Mutations in a nanobody modelled against a DUF4102 domain-containing protein

The binder covered a mostly helical surface of its target, a DUF4102 domain-containing protein from Gammaproteobacteria, where charged side chains lay among aromatic and aliphatic ones. All structures and binding effects described here were computed, not measured.

Target sequence: MLTDTRLKSLKPKERLYKVADRDGMYVAVLPSGTVSFRYDYRLNGRQETLAIGKYGPITLSEARERLREVKRLIEQGISPAIEKQRQKLQAKSTYFGDWLTHWFDDANYKDSARRMIQGIIKRDVAPKFGNKLLSEITPDIRRNHCDKVKSRGASASAVKTRDIVGIVFTCAKSARREIRQSGGIISGKHIAQT

Starting nanobody (VHH): QVQLVESGGGLVQAGGSLRLSCAASGSISSFLLMGWYRQAPGKQRELVAVILRGSSTGYADSVEGRSTISSDNAKNTVYLQLSSLKPEDTAVYYCNAELFRPGGGGGFADYWGQGTQVTVSS

Predicted complex (target, then binder):
């Protein structure tokens, strides 16, 4: 089992070497000095390896957290390596407005809630983000826009704008997962979080 | 159960073109994301192109500018047009479809076809 102290002490060698953590995760220490969290698995009769992330940009705790999602995908019969490719391509190639439309069309809101959300989308979400690629919408851009909505005295609309933007990103990143929808879902115990 | 059946593969000379088809046994309007993938012998399966239902398309760098993904909801079919084919495009091509099932009792579903062979000779 790895610790941060041990990870910091690992030195590169001429050849790649591996150091085990727990639950089947390990680090690969490359000759370059890169320490990569990895997981080996079998799916559809093939052996595959996923690079979870590099030590430094992510912590040991974050790597272990990501491993849980990786194992969940494998249990569902989904290759984590393919899912990583899907999410990367979606971010650079698909527009927020297209995901917004599909989420809203598939949402099961009652009439009054649907009208309210549609109004917020038309006023505060679609004009700002609709023609943006997912990769162009940074956390700072999201925050600044919600602050602008709040500054005009529309604090409730700012909260709804934040929530709608968050739901659309969750839909795009985890479109294959259950997502609780505001105002239209009987209280559920299962919420996808990112 | 949804079944995906690929067709249109074959042997083609470098510089040639092919149109791959993926016929679904159920309505493709129920899928949020469909796509084409390929796998050469001894290599990892890689994404080629995606289509978000009725909207955005995306392409891997290796085929951008020489491929087009499209759908025909009336025929429940998704197409991949490949042109300017190269020997490195030789692979088994797989269709994939993903359901989005919010609030349902089941989880998420991910469907794969059996694949169609594309072979590009020099």
């Amino acid at each position: 089992m790895l610790t941060d102290t041990r990870l910091k002490s690992l030195k590169p060698k001429e050849r790649l070497y591996k150091v085990a953590d727990r639950d089947g995760m390990y680090v690969a220490v490359l000759p370059s000095g890169t320490v990569s969290f990895r997981y080996d698995y079998r799916l559809n009769g093939r052996q595959e390896t996923l690079a979870i992330g590099k030590y430094g940009p992510i912590t040991l705790s974050e790597a272990r957290e990501r491993l849980r999602e990786v194992k969940r995908l494998i249990e569902q019969g989904i290759s984590p390596a393919i899912e990583k490719q899907r999410q990367k391509l979606q971010a650079k190639s698909t527009y927020f407005g297209d995901w917004l439309t599909h989420w809203f069309d598939d949402a099961n809101y009652k009439d009054s809630a649907r009208r309210m959300i549609q109004g917020i989308i038309k006023r505060d979400v679609a004009p700002k983000f609709g023609n943006k690629l997912l990769s162009e919408i940074t956390p700072d851009i999201r925050r600044n826009h919600c602050d602008k909505v709040k500054s005009r005295g529309a604090s409730a609309s700012a909260v709804k704008t934040r929530d709608i933007v968050g739901i659309v990103f969750t839909c795009a990143k985890s479109a294959r997962r259950e997502i609780r929808q505001s105002g239209g879902i009987i209280s559920g115990k299962h919420i996808a979080q990112t | 159960q949804v079944q995906l059946v690929e067709s249109g593969g074959g042997l083609v000379q470098a510089g040639g073109s092919l149109r791959l088809s993926c016929a679904a046994s159920g309505s493709i309007s129920s899928f949020l994301l469909m796509g084409w993938y390929r796998q050469a012998p001894g290599k990892q399966r890689e994404l080629v192109a995606v289509i978000l239902r009725g909207s955005s398309t995306g392409y891997a760098d290796s085929v951008e500018g020489r491929s087009t993904i499209s759908s025909d909801n009336a025929k429940n079919t998704v197409y991949l047009q490949l042109s300017s084919l190269k020997p490195e495009d030789t692979a088994v091509y797989y269709c994939n479809a993903e359901l989005f099932r919010p609030g349902g009792g089941g989880g998420f579903a991910d469907y794969w076809g059996q694949g169609t062979q594309v072979t590009v000779s020099s």

Residues were numbered sequentially along each chain, not by an antibody scheme. Each step mutated the parent sequence, meaning the best design up to that point.

Step 1. E98D shortened the binder's CDR3 Glu98, which formed salt bridges with target Arg86 and Arg176 but lay near the like-charged Glu83. Swapped into the parent sequence, it severely impaired predicted binding. No reliable pose emerged. Aspartate may have kept the repulsion while reaching the arginines less well.

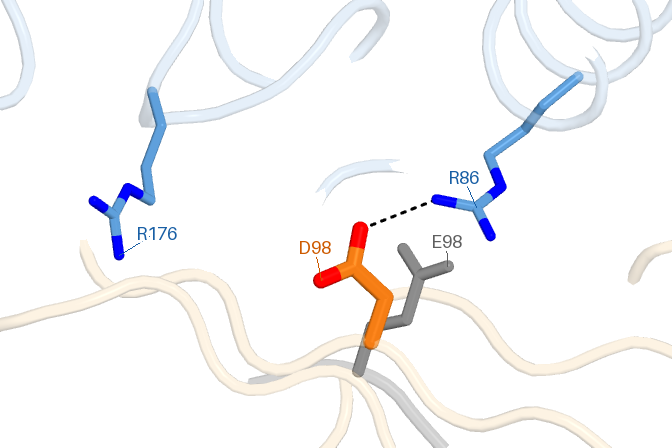
E98D beside target Arg86 and Arg176, with the old side chain gray, the new one orange and target residues blue. Throughout, dashed lines are the polar contacts of just the one model drawn; the text goes by what most predictions agree on, which may be fewer bonds.

Step 2. S56I and Y59D changed CDR2, where Ser56 lay against target Thr94 and hydrogen-bonded to Asp98, and Tyr59 grazed Leu89 and Ser93. The prediction placed the pair far below the parent sequence. The complex could not be modelled with confidence. Isoleucine's lack of a hydroxyl or the new charge could have been responsible.

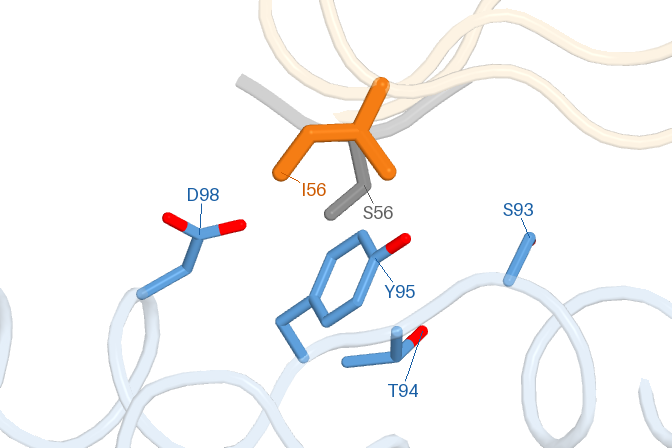
S56I near target Ser93, Thr94, Tyr95 and Asp98.

Step 3. L33H and R101G replaced CDR1 Leu33, which brushed target Gln90, and CDR3 Arg101, which brushed Glu178. Swapping them in left a much weaker predicted binder. Its pose was uncertain, and such faint original contacts did not explain the loss.

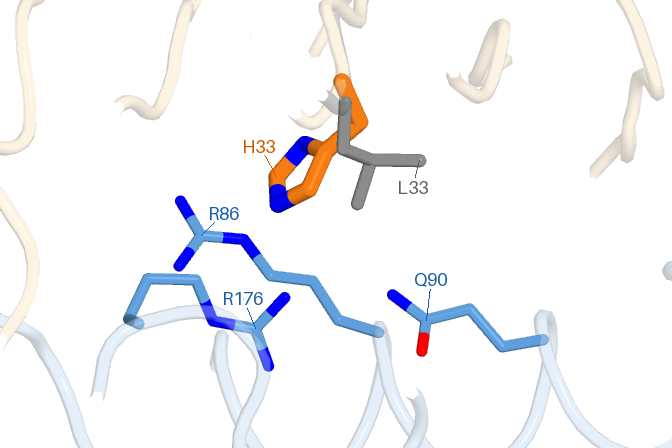
L33H near target Arg86, Gln90 and Arg176.

Step 4. L32F enlarged CDR1 Leu32, which rested on target Trp99 and His102. With this mutation, computed binding came out far weaker than for the parent sequence. Phenylalanine touched the same two residues, but the pose shifted: binder Arg53 gained a hydrogen bond to target His102, while binder Phe100 left target Ala175. The ring was probably too bulky for a site that accommodated leucine.

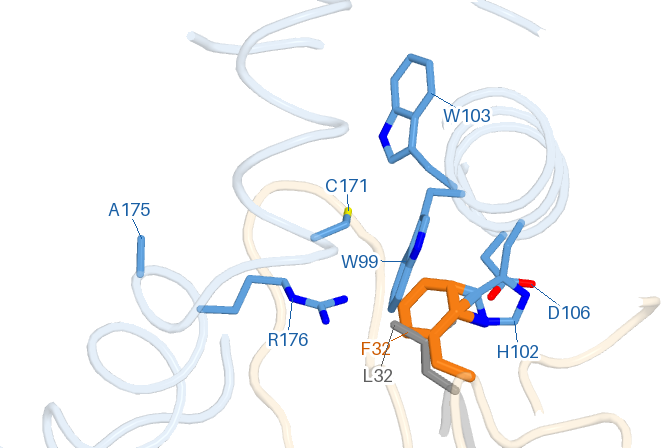
L32F with target Trp99, His102 and neighbouring residues.

Step 5. R53Y replaced CDR2 Arg53, which formed a salt bridge with target Asp106 and met His102 through packing and a backbone hydrogen bond. It yielded a binder predicted to grip the target much less firmly. No dependable pose was found. A rigid, neutral ring may have been a poor substitute for a flexible cation beside this acidic patch.

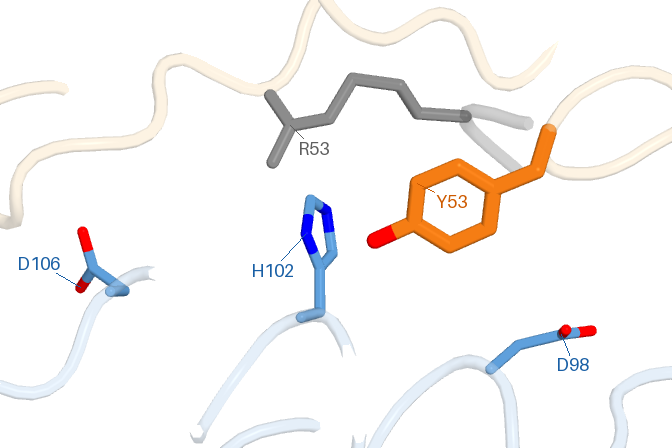
R53Y near target Asp98, His102 and Asp106.

Step 6. L33F and R101K returned to the binder residues that lightly touched target Gln90 and Glu178, respectively. Introduced together, they sharply reduced predicted binding. The pose was again unresolved. Since lysine preserved the charge, the larger residue at 33 was a plausible cause, but neither mutation was tested alone.

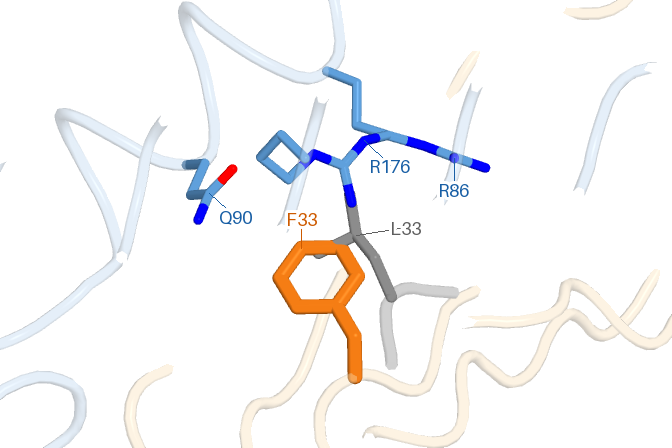
L33F near target Arg86, Gln90 and Arg176.

Step 7. F108Q removed a CDR3 ring that lay against target Ala175 and Arg176. The calculation placed it about level with the parent sequence, which was retained. Glutamine made no stable target contact, and binder Glu98 stopped packing against target Arg86. However, binder Arg45 gained contact with target Arg46, and binder Phe100 with target Asp106, which may have offset those losses.

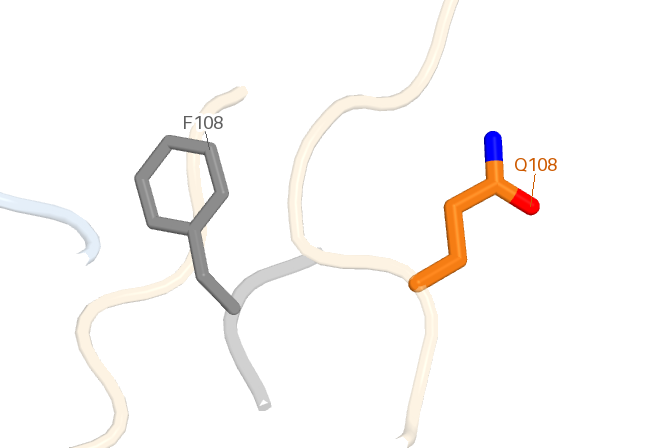
F108Q, with no target residue near enough to be drawn.

Step 8. R53Y and E98Y replaced two charged binder residues, the first paired with target Asp106 and the second with Arg86 and Arg176. The swap left a far weaker binder in the model. No convincing pose formed. R53Y alone had already done as much, so little could be learned about tyrosine at 98.

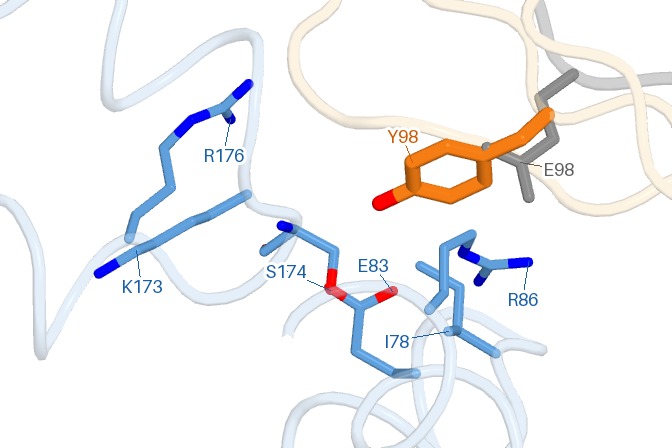
E98Y near target Glu83, Arg86 and Arg176.

Step 9. G58Q added a side chain to CDR2 Gly58, which only skimmed target Leu89 and Ser93. Predicted binding came out much weaker than for the parent sequence. Glutamine packed against target Leu89, but the binder adopted a different pose, suggesting that the original arrangement had little room there.

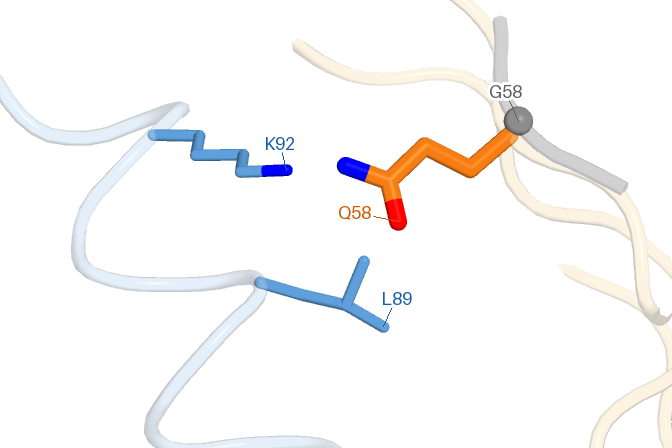
G58Q near target Leu89 and Lys92.

Step 10. E98P removed the CDR3 glutamate that bridged target Arg86 and Arg176 while lying near Glu83. It yielded a binder predicted to grip more firmly, which became the parent sequence. Proline packed against target Arg176 and the pose shifted. Binder Leu33, Leu52 and Phe100 gained packing on target Arg86, Thr94 and Arg176, respectively. Binder Tyr37 and Asn96 lost their hydrogen bonds to target Arg86, and binder Arg53 its salt bridge to target Asp106. Unlike aspartate, proline removed the charge near Glu83 and restrained the backbone, which may have favored a closer fit.

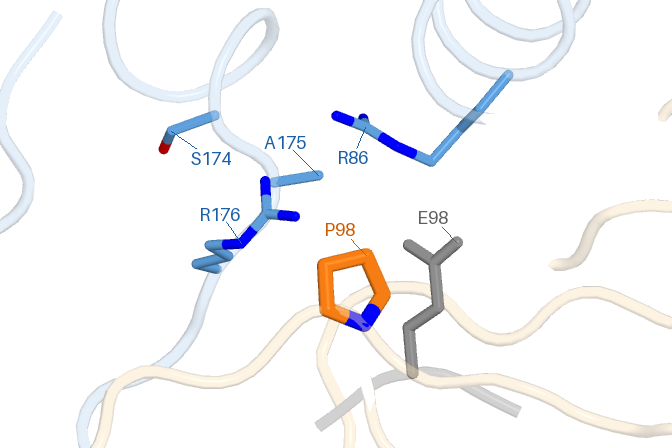
E98P near target Arg86, Ser174, Ala175 and Arg176.

Step 11. L52S and L99E replaced two binder leucines: Leu52 in CDR2 lay on target Thr94, Trp99 and His102, and Leu99 in CDR3 on Arg177 and Ile179. Swapped into the parent sequence, they greatly impaired modelled binding. Serine hydrogen-bonded to target Asp98, but glutamate found no lasting partner. The pose shifted, and binder Arg53 lost its backbone bond to target His102. The new polar contacts probably could not repay the loss of nonpolar packing, though the two mutations were not separated.

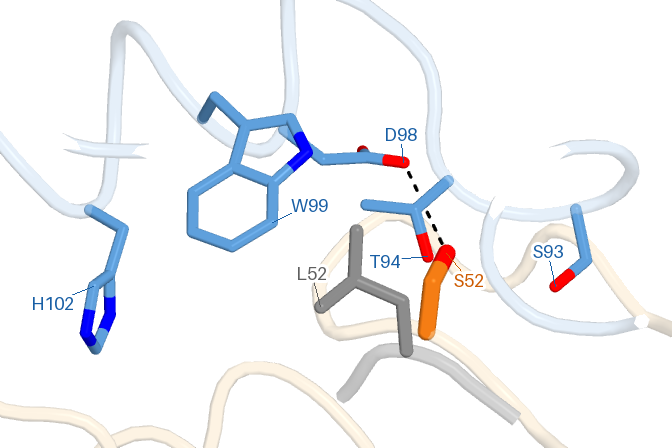
L52S near target Thr94, Asp98, Trp99 and His102.

Step 12. G103Y placed a ring at CDR3 Gly103, which had no persistent target contact. The prediction ranked it far below the parent sequence. No pose could be trusted, and the contacts offered no explanation. The loop may have needed glycine's small size or backbone freedom.

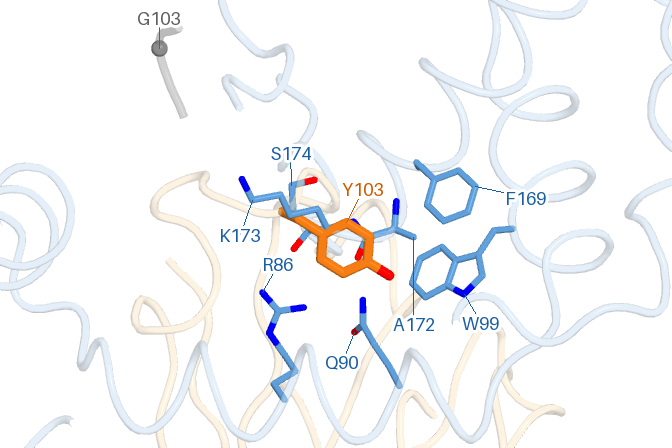
G103Y near target Arg86, Gln90, Trp99 and Phe169.

Step 13. D110T neutralized CDR3 Asp110, which by then formed a salt bridge with target Arg176 and lay near Glu83. Swapping it in left a much weaker predicted binder. It had no well-defined pose. With binder Glu98 gone, this salt bridge may have mattered more than the nearby repulsion.

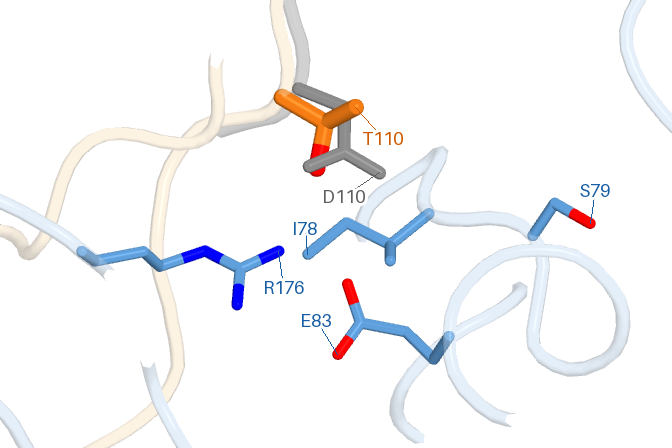
D110T near target Ile78, Glu83 and Arg176.

Step 14. L52F and S56I enlarged CDR2 Leu52, which contacted target Thr94, Trp99 and His102, and Ser56, which contacted Thr94. Computed binding came out far weaker than for the parent sequence. Phenylalanine lay on target Gln90 and Trp99, and isoleucine on Thr94, Asp98 and Trp99. In the shifted pose, binder Arg53 regained its salt bridge to target Asp106 but lost its backbone bond to His102, and binder Leu32 left target Trp99 and His102. The combined bulk apparently displaced the binder from this aromatic patch.

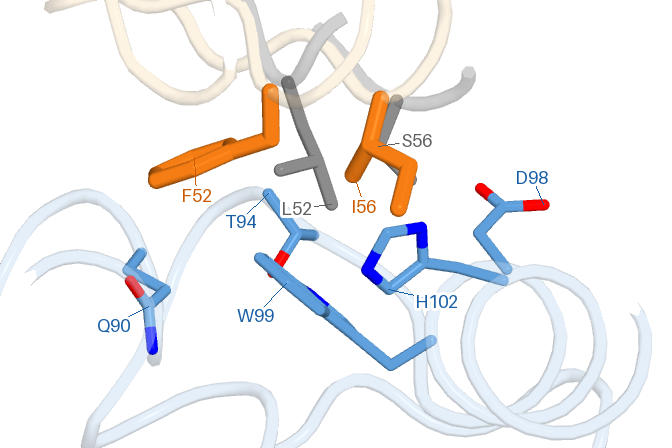
L52F and S56I near target Gln90, Thr94, Asp98, Trp99 and His102.

Step 15. S55T added a methyl group to CDR2 Ser55, which touched and hydrogen-bonded to target Asp98. It yielded a binder expected to grip less firmly than the parent sequence. Threonine kept the contact without the hydrogen bond, the pose shifted, and binder Phe100 lost contact with target Ile191. Branching may have turned the hydroxyl away from its partner.

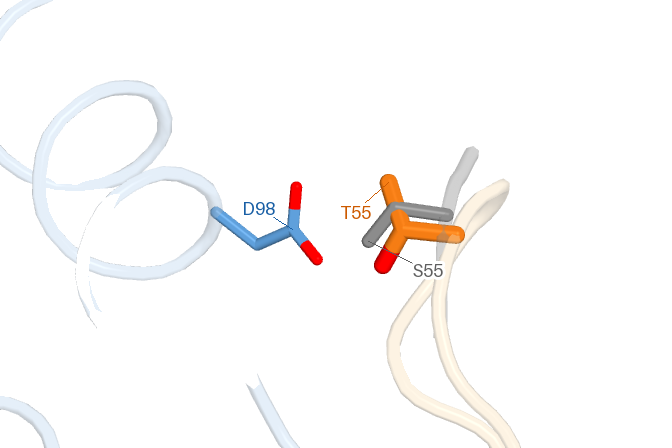
S55T beside target Asp98.

Step 16. L99Y and R101E changed CDR3, where Leu99 rested on target Arg177 and Ile179, and Arg101 by then grazed Gln76. Together they boosted predicted binding and were carried forward into the parent sequence. Tyrosine made a backbone hydrogen bond to target Arg176, while glutamate had no consistent contact. Binder Leu52 lost packing on target Thr94, and binder Phe100 on target Ile191. The backbone bond or the added negative charge near an arginine-rich target loop could have helped, but neither mutation was isolated.

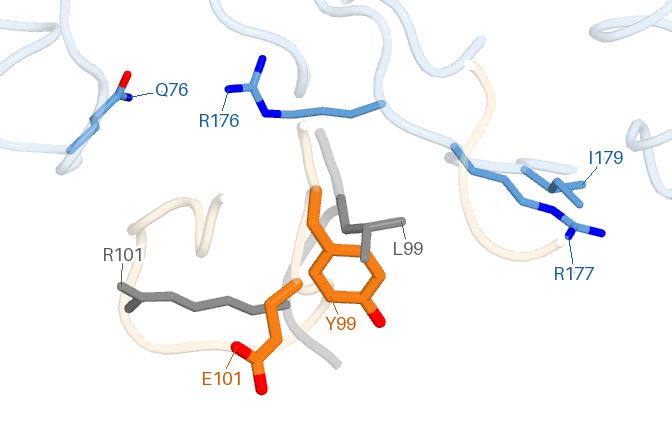
L99Y and R101E near target Gln76, Arg176, Arg177 and Ile179.

Step 17. Y99F removed the hydroxyl from binder Tyr99, which met target Arg176 through a backbone hydrogen bond. The prediction placed it about level with the parent sequence, so tyrosine stayed. Phenylalanine kept that bond and packed against target Arg177 and Ile179, while binder Leu52 regained contact with target Thr94. The hydroxyl therefore seemed dispensable.

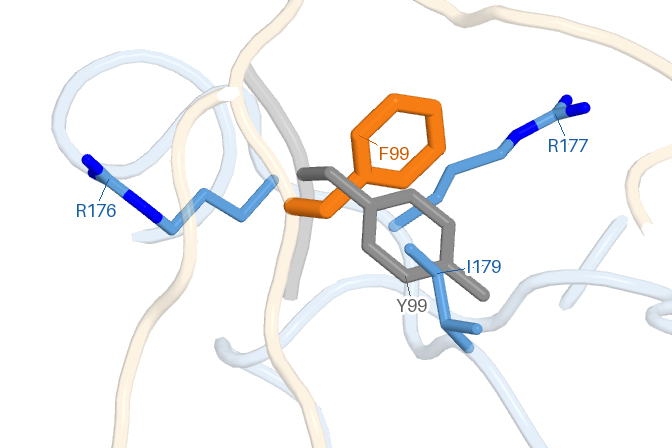
Y99F near target Arg176, Arg177 and Ile179.

Step 18. F108R replaced CDR3 Phe108, which by then lay on target Gln76, Ile78 and Arg176. Swapping it in left a weaker predicted binder. Arginine retained contact with target Ile78 and formed a salt bridge with Glu83, but came near the like-charged Arg86. Binder Leu33, Gln44 and Arg45 lost contacts with target Gln90, Thr49 and Arg46, respectively. As neutral glutamine had been tolerated in the earlier parent sequence, the positive charge was a likely liability, although the surroundings had since changed.

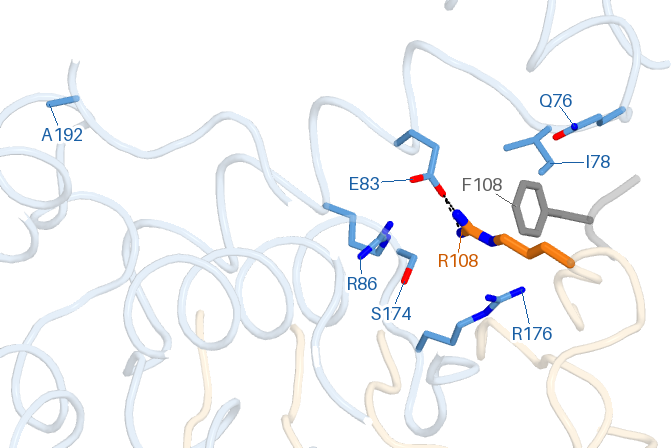
F108R near target Ile78, Glu83, Arg86 and Arg176.

The best design came from step 16 and carried E98P, L99Y and R101E. It was predicted to bind far better than the starting nanobody, with a confidently modelled interface.

Final sequence: QVQLVESGGGLVQAGGSLRLSCAASGSISSFLLMGWYRQAPGKQRELVAVILRGSSTGYADSVEGRSTISSDNAKNTVYLQLSSLKPEDTAVYYCNAPYFEPGGGGGFADYWGQGTQVTVSS

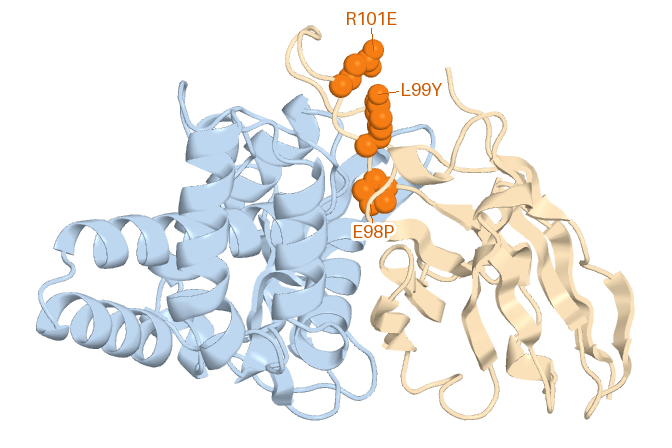
The final complex, with the target pale blue, the binder pale orange and side chains that differ from the start as orange spheres.

Overall, the predictions favored a close fit at two target regions. At the patch formed by target Thr94, Asp98, Trp99 and His102, they favored binder leucines at 32 and 52, arginine at 53, small serines at 55 and 56, and glycine nearby at 58. Evidence for 52 and 56 came only from paired mutations, as did that for keeping Leu33. Around target Arg176, they favored binder proline at 98, aspartate at 110 and either tyrosine or phenylalanine at 99, the aromatics having been tested only alongside Glu101. Binder Tyr37, Arg45, Leu47 and Trp112 supplied framework contacts to the target helix bearing Ile82, Gln85 and Leu89, but were never varied. The predictions disfavored added bulk against the aromatic patch, a large residue in place of binder Gly103, an acid at binder position 98 and arginine at 108. A new salt bridge or hydrogen bond was not enough to improve predicted binding when surrounding contacts were lost.